The target is an ASCH domain-containing protein from Negativicutes.

Target sequence: MKAITILEPWASLIACGAKQIETRNWSTKYRGRIAIHAGKETKRAFYSLPIITALGVSCVSEHWLNIRLGSVIAITNLVDCLQVRGTSSLKICNEQRVAAILENNMRVMGNELEFGDYTHGRYAWILANVRRIEPVPAKGRQRLWEWEAPSGDHC

Starting binder sequence: MKKEIKREGDVVKVKITVPTLKDAFELAKRVLAKYGKAKNPMIIVEKGTPYLTFEDNEEILKEFQ

Every structure and binding outcome described here is computed, and none has been measured.

Trial 1 makes the binder edit M42->A, and predicted affinity rises. On the binder's third strand, alanine rests against the target's F46 just as methionine did, while the binder's I44 gains contact with the target's R44. A small side chain appears sufficient here, and may let the neighbouring strands settle together. The edit is carried forward.

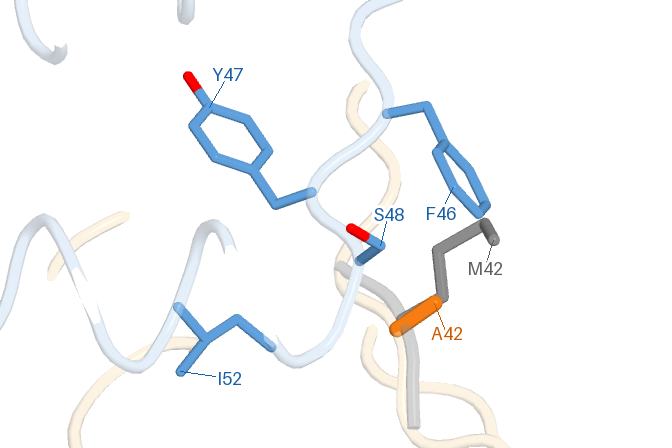
M42->A beside the target's F46, Y47, S48 and I52, with the old side chain gray, the new one orange and target residues blue. Each close-up shows one of several predicted models, with close polar atoms joined by dashes; the text counts only contacts that most of the models share.

Trial 2 combines K22->T, F25->W, E46->L and Y51->I. Predicted affinity falls sharply, and the binder can no longer be placed reliably. In the best design so far, its first helix sets K22 against the target's E62, and F25 among the target's Y47, I52, L55 and V60. Tryptophan may crowd that hydrophobic patch, and leucine cannot keep the salt bridge from E46 to the target's R44, but these effects cannot be separated.

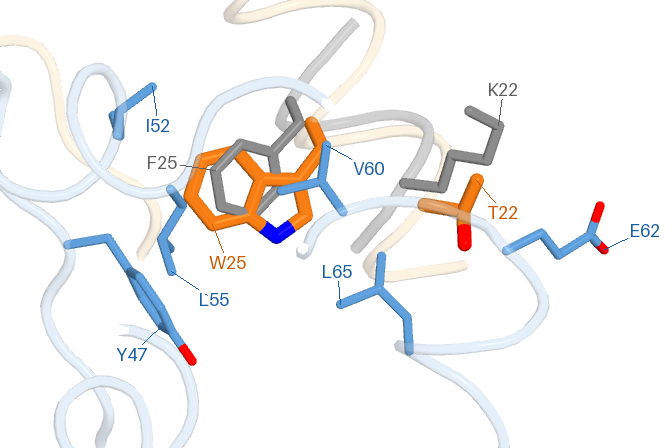
F25->W and K22->T with the target's Y47, I52, L55, V60 and E62.

With L21->P, R30->N, P41->A and V45->G in trial 3, predicted affinity drops steeply and the binding geometry becomes uncertain. The binder's L21 had packed against the target's Y47 and L65, and V45 had formed a backbone hydrogen bond with the target's A45. Proline tends to disturb helices and glycine to loosen strands, so either could contribute.

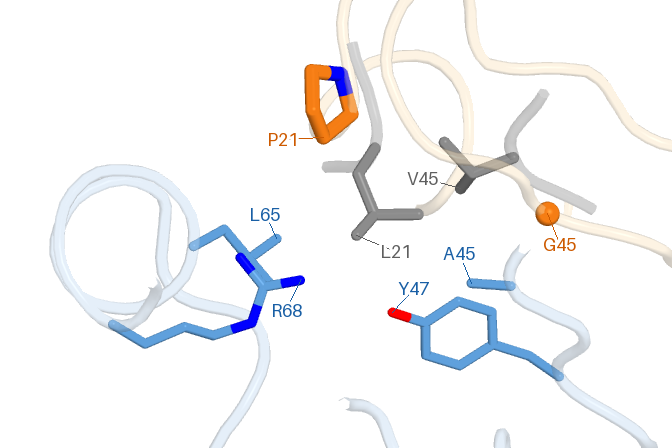
V45->G and L21->P, overlaid on the earlier pose, near the target's A45, Y47 and L65.

Trial 4 introduces L21->H, K22->Y, F25->Y and E46->K, and the result is a large fall in predicted affinity. No dependable complex emerges. Possible causes include added polarity on the helix face that covers the target's Y47, I52 and L65, and a positive charge where glutamate had paired with the target's R44.

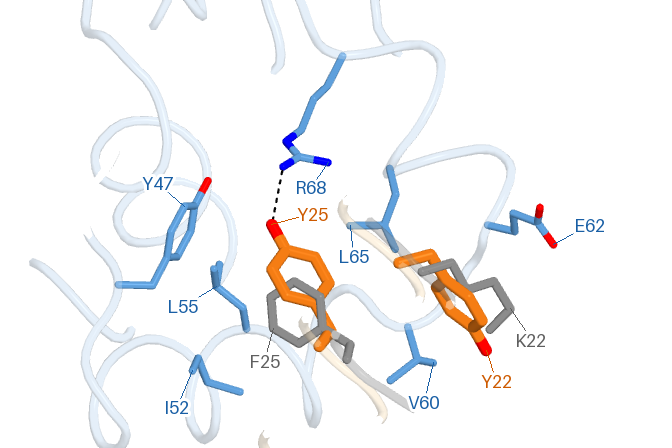
F25->Y and K22->Y with the target's Y47, I52, L55, E62 and L65.

Trial 5 tests I44->V, and predicted affinity holds about level. The shorter side chain on the third strand keeps the target's F46 but loses its R44, suggesting that the latter contact matters little. The design retains isoleucine.

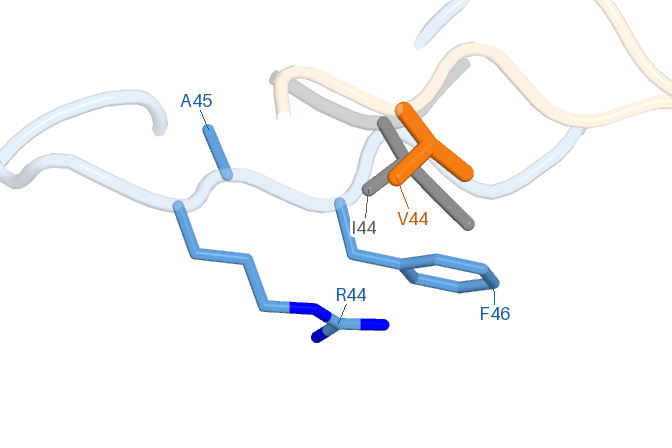
I44->V beside the target's R44, A45 and F46.

In trial 6, Y35->N, P41->G, A42->E and I44->D are made together. Predicted affinity falls a long way, with no trustworthy placement of the binder. Its P41 had met the target's L49, while A42 and I44 both lay against the target's F46. Acidic groups are plausibly poor partners for that aromatic ring, and glycine offers no side chain for packing, though no edit is tested separately.

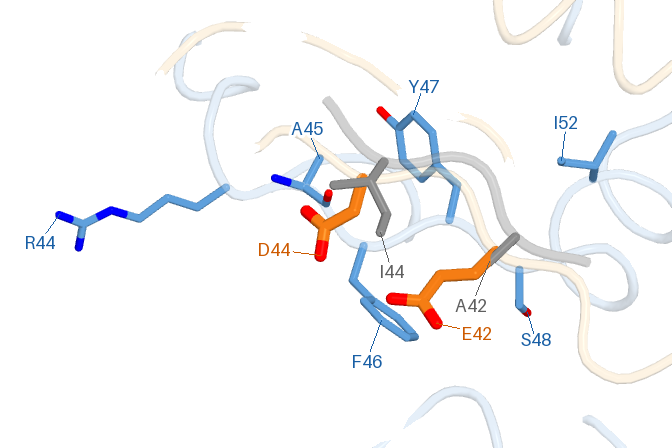
I44->D and A42->E near the target's R44, F46 and Y47.

Trial 7 makes only V45->W, and predicted affinity plummets. The modelled complex loses its defined arrangement. Valine on the third strand had both packed against the target's A45 and hydrogen-bonded to its backbone. Tryptophan has the same backbone groups, so its bulk probably prevents the strands from approaching closely enough to pair.

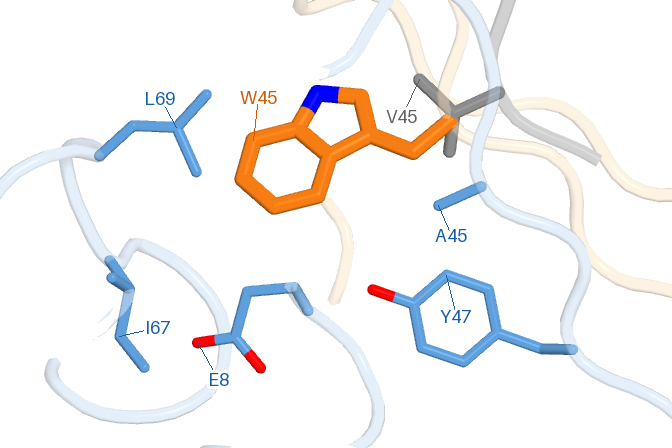
V45->W among the target's E8, A45, Y47, I67 and L69.

Predicted affinity falls with A42->Q in trial 8. Glutamine gives up alanine's packing on the target's F46 and only grazes its Y47 and I52. Together with the methionine comparison, this suggests that the site prefers a small, nonpolar residue.

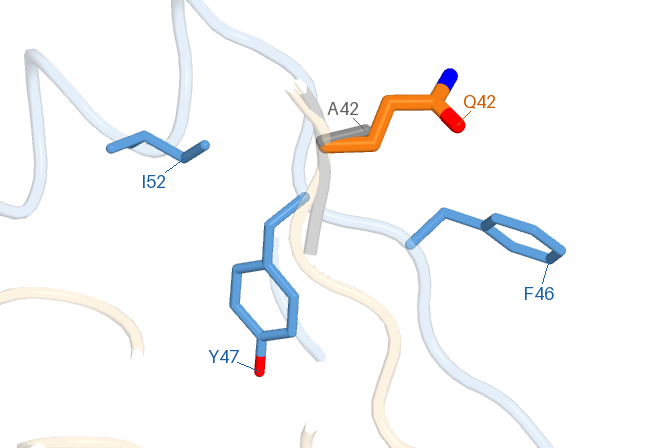
A42->Q with the target's F46, Y47 and I52.

Trial 9 brings F25->L, I43->V, I44->F and K47->R, and predicted affinity falls heavily. The binder's position is left unresolved. Its F25 and I43 had converged from helix and strand on the target's Y47 and I52, with I43 also hydrogen-bonding to the backbone of that tyrosine. Shrinking both may leave a cavity, although the other edits could share responsibility.

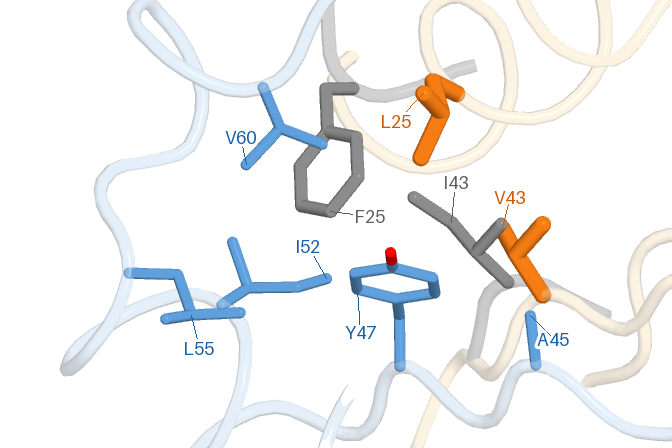
F25->L and I43->V facing the target's Y47, I52, L55 and V60.

Trial 10 tries Y51->E, which lowers predicted affinity. Tyrosine on the binder's fourth strand only brushed the target's R44, and glutamate finds no lasting partner despite its complementary charge. So faint a contact hardly explains the fall, which might instead reflect weaker support for the binder's sheet.

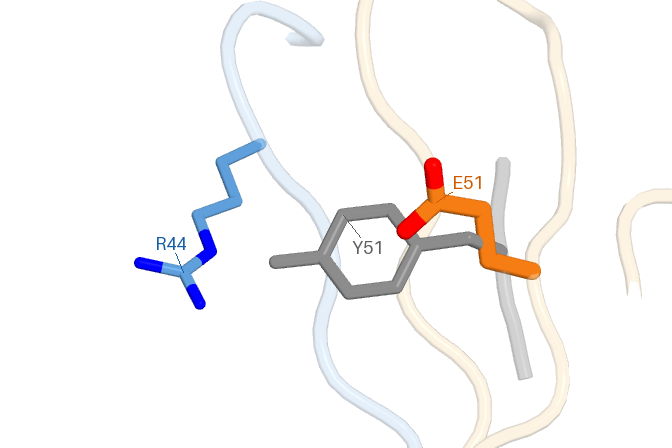
Y51->E near the target's R44.

For F25->I, A28->E, I43->M and V45->Y in trial 11, the fall in predicted affinity is large. No convincing binding mode remains. The binder's F25, I43 and, marginally, A28 had all met the target's I52, so the set reshapes that hydrophobic cluster and brings a charge near it. Tyrosine at binder position 45 may also crowd the paired strands, as tryptophan seems to.

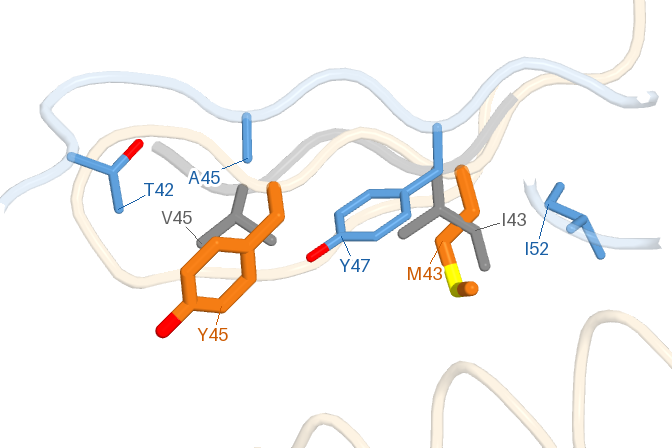
V45->Y and I43->M, superposed on the earlier pose, with the target's A45, Y47 and I52.

Trial 12 makes P41->I, and predicted affinity rises. This loop residue, just before the third strand, contacts the target's L49 in both versions. Isoleucine may offer the leucine a better-fitting hydrophobic surface or ease the entry into the strand, but the contacts do not distinguish these explanations. The edit joins the best design so far.

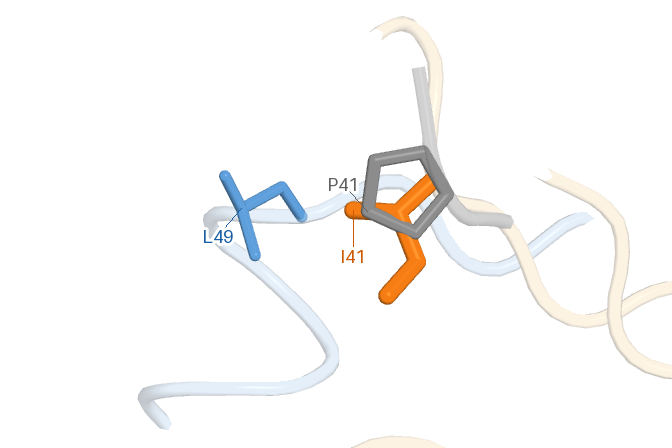
P41->I beside the target's L49.

After F54->I in trial 13, predicted affinity falls. Neither residue at this fourth-strand position steadily touches the target, yet the binder's L21 loses contact with the target's L65. The effect is presumably indirect, perhaps through packing within the binder.

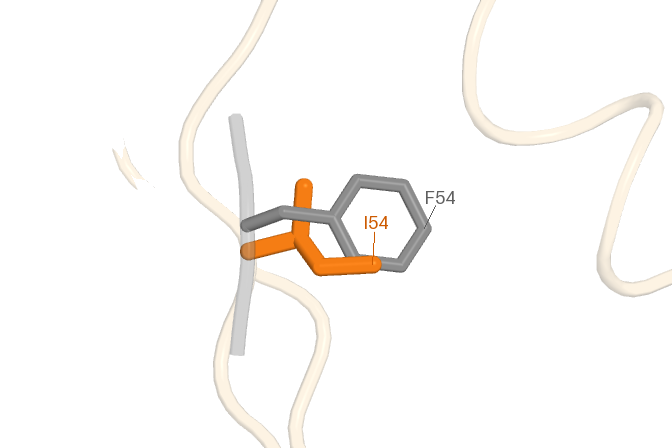
F54->I, with no target residue close enough to be drawn.

Trial 14 combines K22->L, G36->P, A38->I and E46->D, and predicted affinity rises. On the first helix, L22 keeps lysine's contact with the target's E62 and also reaches its L65, a natural hydrophobic partner. The shorter D46 loses the salt bridge and only skims the target's K43 and R44, while loop positions 36 and 38 still make no steady contact. Elsewhere, the binder's G48 gains a backbone hydrogen bond with the target's K43, as L21 and I44 let go of the target's L65 and R44, respectively. The new packing and hydrogen bond may outweigh these losses, but no single edit can be credited. All four are carried forward.

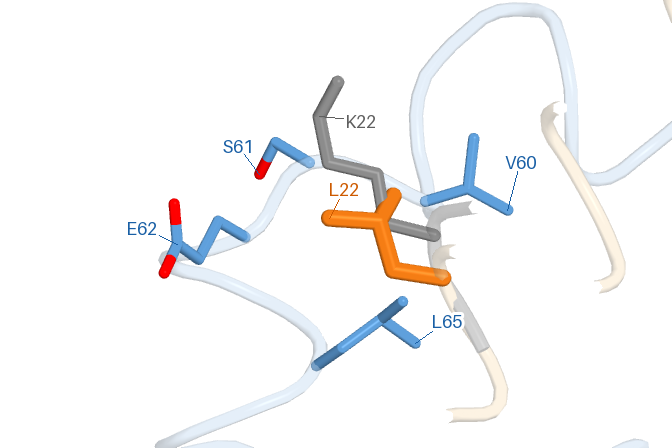
K22->L with the target's V60, S61, E62 and L65.

Trial 15 reverses a charge with K47->E, leaving predicted affinity essentially unchanged. Both versions of this loop residue hydrogen-bond to the target's K43 through the backbone, which probably explains the indifference to charge. Lysine stays.

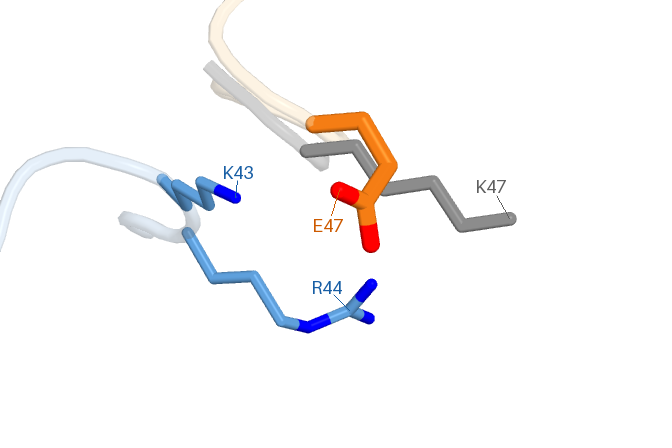
K47->E beside the target's K43 and R44.

In trial 16, K3->I brings a fall in predicted affinity. This first-strand position has no steady contact with the target before or after, so the interface offers no explanation.

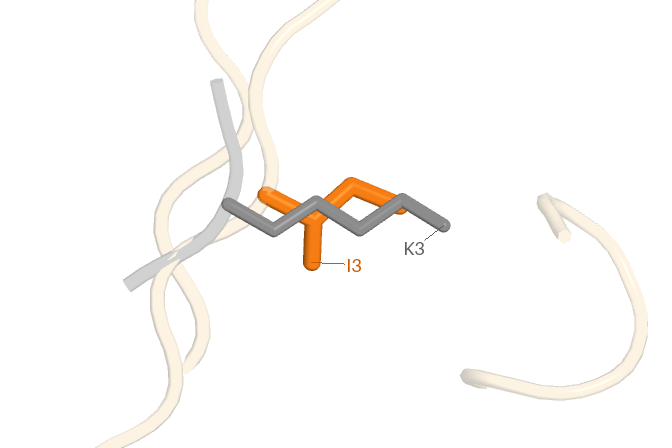
K3->I, with no target residue near enough to appear.

Trial 17 applies L22->Y, F25->Y, V45->L and D46->Q. Predicted affinity falls steeply, and the binder finds no reliable position. Tyrosines replace the helix residues that covered the target's I52, L55, V60 and L65, while a longer side chain replaces valine opposite the target's A45. Crowding in either region, or a buried hydroxyl, could be responsible.

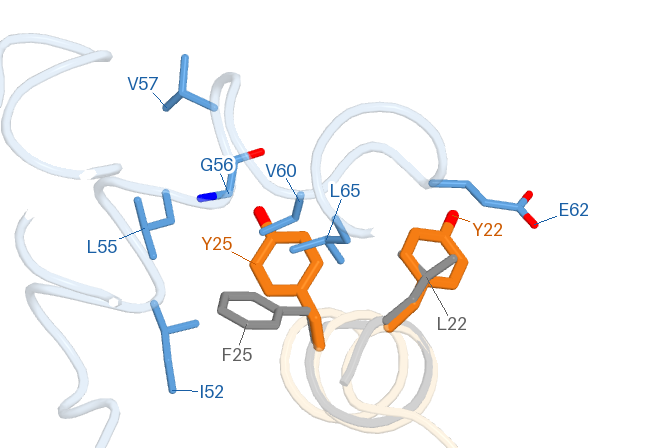
F25->Y and L22->Y, laid onto the earlier pose, with the target's I52, L55, V60, E62 and L65.

With A28->M, A42->E, V45->I and G48->Y in trial 18, predicted affinity drops far below that of the best design so far. The complex is poorly defined. Each edit enlarges a small residue at or near the interface, including the alanine against the target's F46 and the glycine bonded to its K43. The added bulk and charge may obstruct strand pairing, though the individual contributions are unknown.

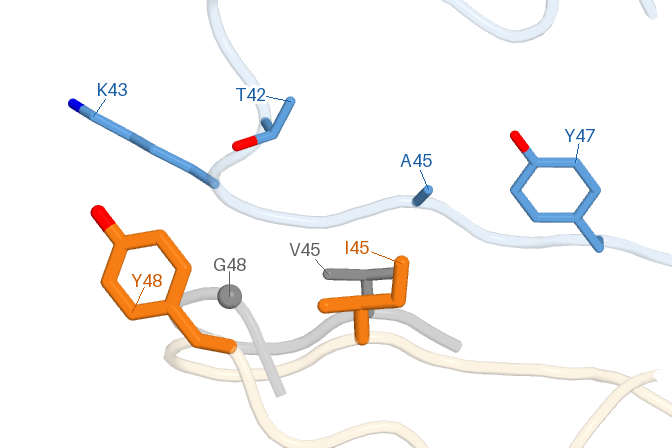
V45->I and G48->Y near the target's T42, K43, A45 and Y47.

The best design overall comes from trial 14 and carries K22->L, G36->P, A38->I, P41->I, M42->A and E46->D. Its interface is modelled with confidence, and its predicted affinity is far above that of the starting binder.

Final binder sequence: MKKEIKREGDVVKVKITVPTLLDAFELAKRVLAKYPKIKNIAIIVDKGTPYLTFEDNEEILKEFQ

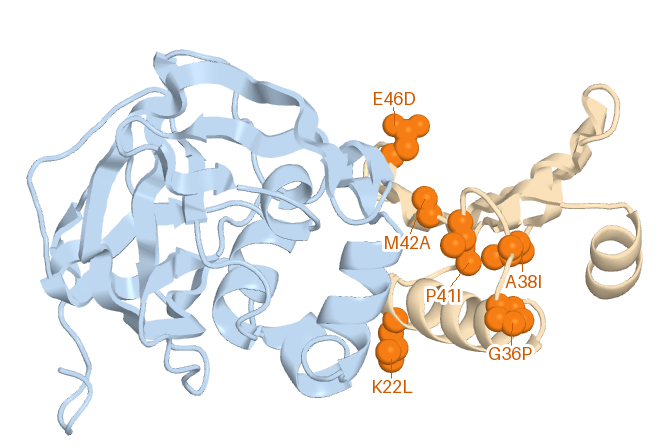
The whole final complex, with the target pale blue, the binder pale orange and side chains that differ from the start as orange spheres.

Against this target, the predictions favor a strand and adjoining loop that pair with the target's backbone, using binder I43 opposite Y47, V45 opposite A45, and K47 and G48 opposite K43. Side chains along this stretch fare best when nonpolar and suitably sized: isoleucine at 41 for the target's L49, alanine at 42 and isoleucine or valine at 44 for its F46, and compact valine at 45. Binder position 47 accepts either charge, and the salt bridge from position 46 appears dispensable.

The predictions also favor a hydrophobic helix face, with binder L21, L22, F25 and L32 covering the target's Y47, L49, I52, L55, V60 and L65, although these helix positions are never edited alone. The clearest things to avoid are a bulky residue such as tryptophan at binder position 45 and a long, polar one at 42. The binder's K3, Y51 and F54 are also worth preserving, since the replacements tried lower predicted affinity even though these residues have little or no contact with the target.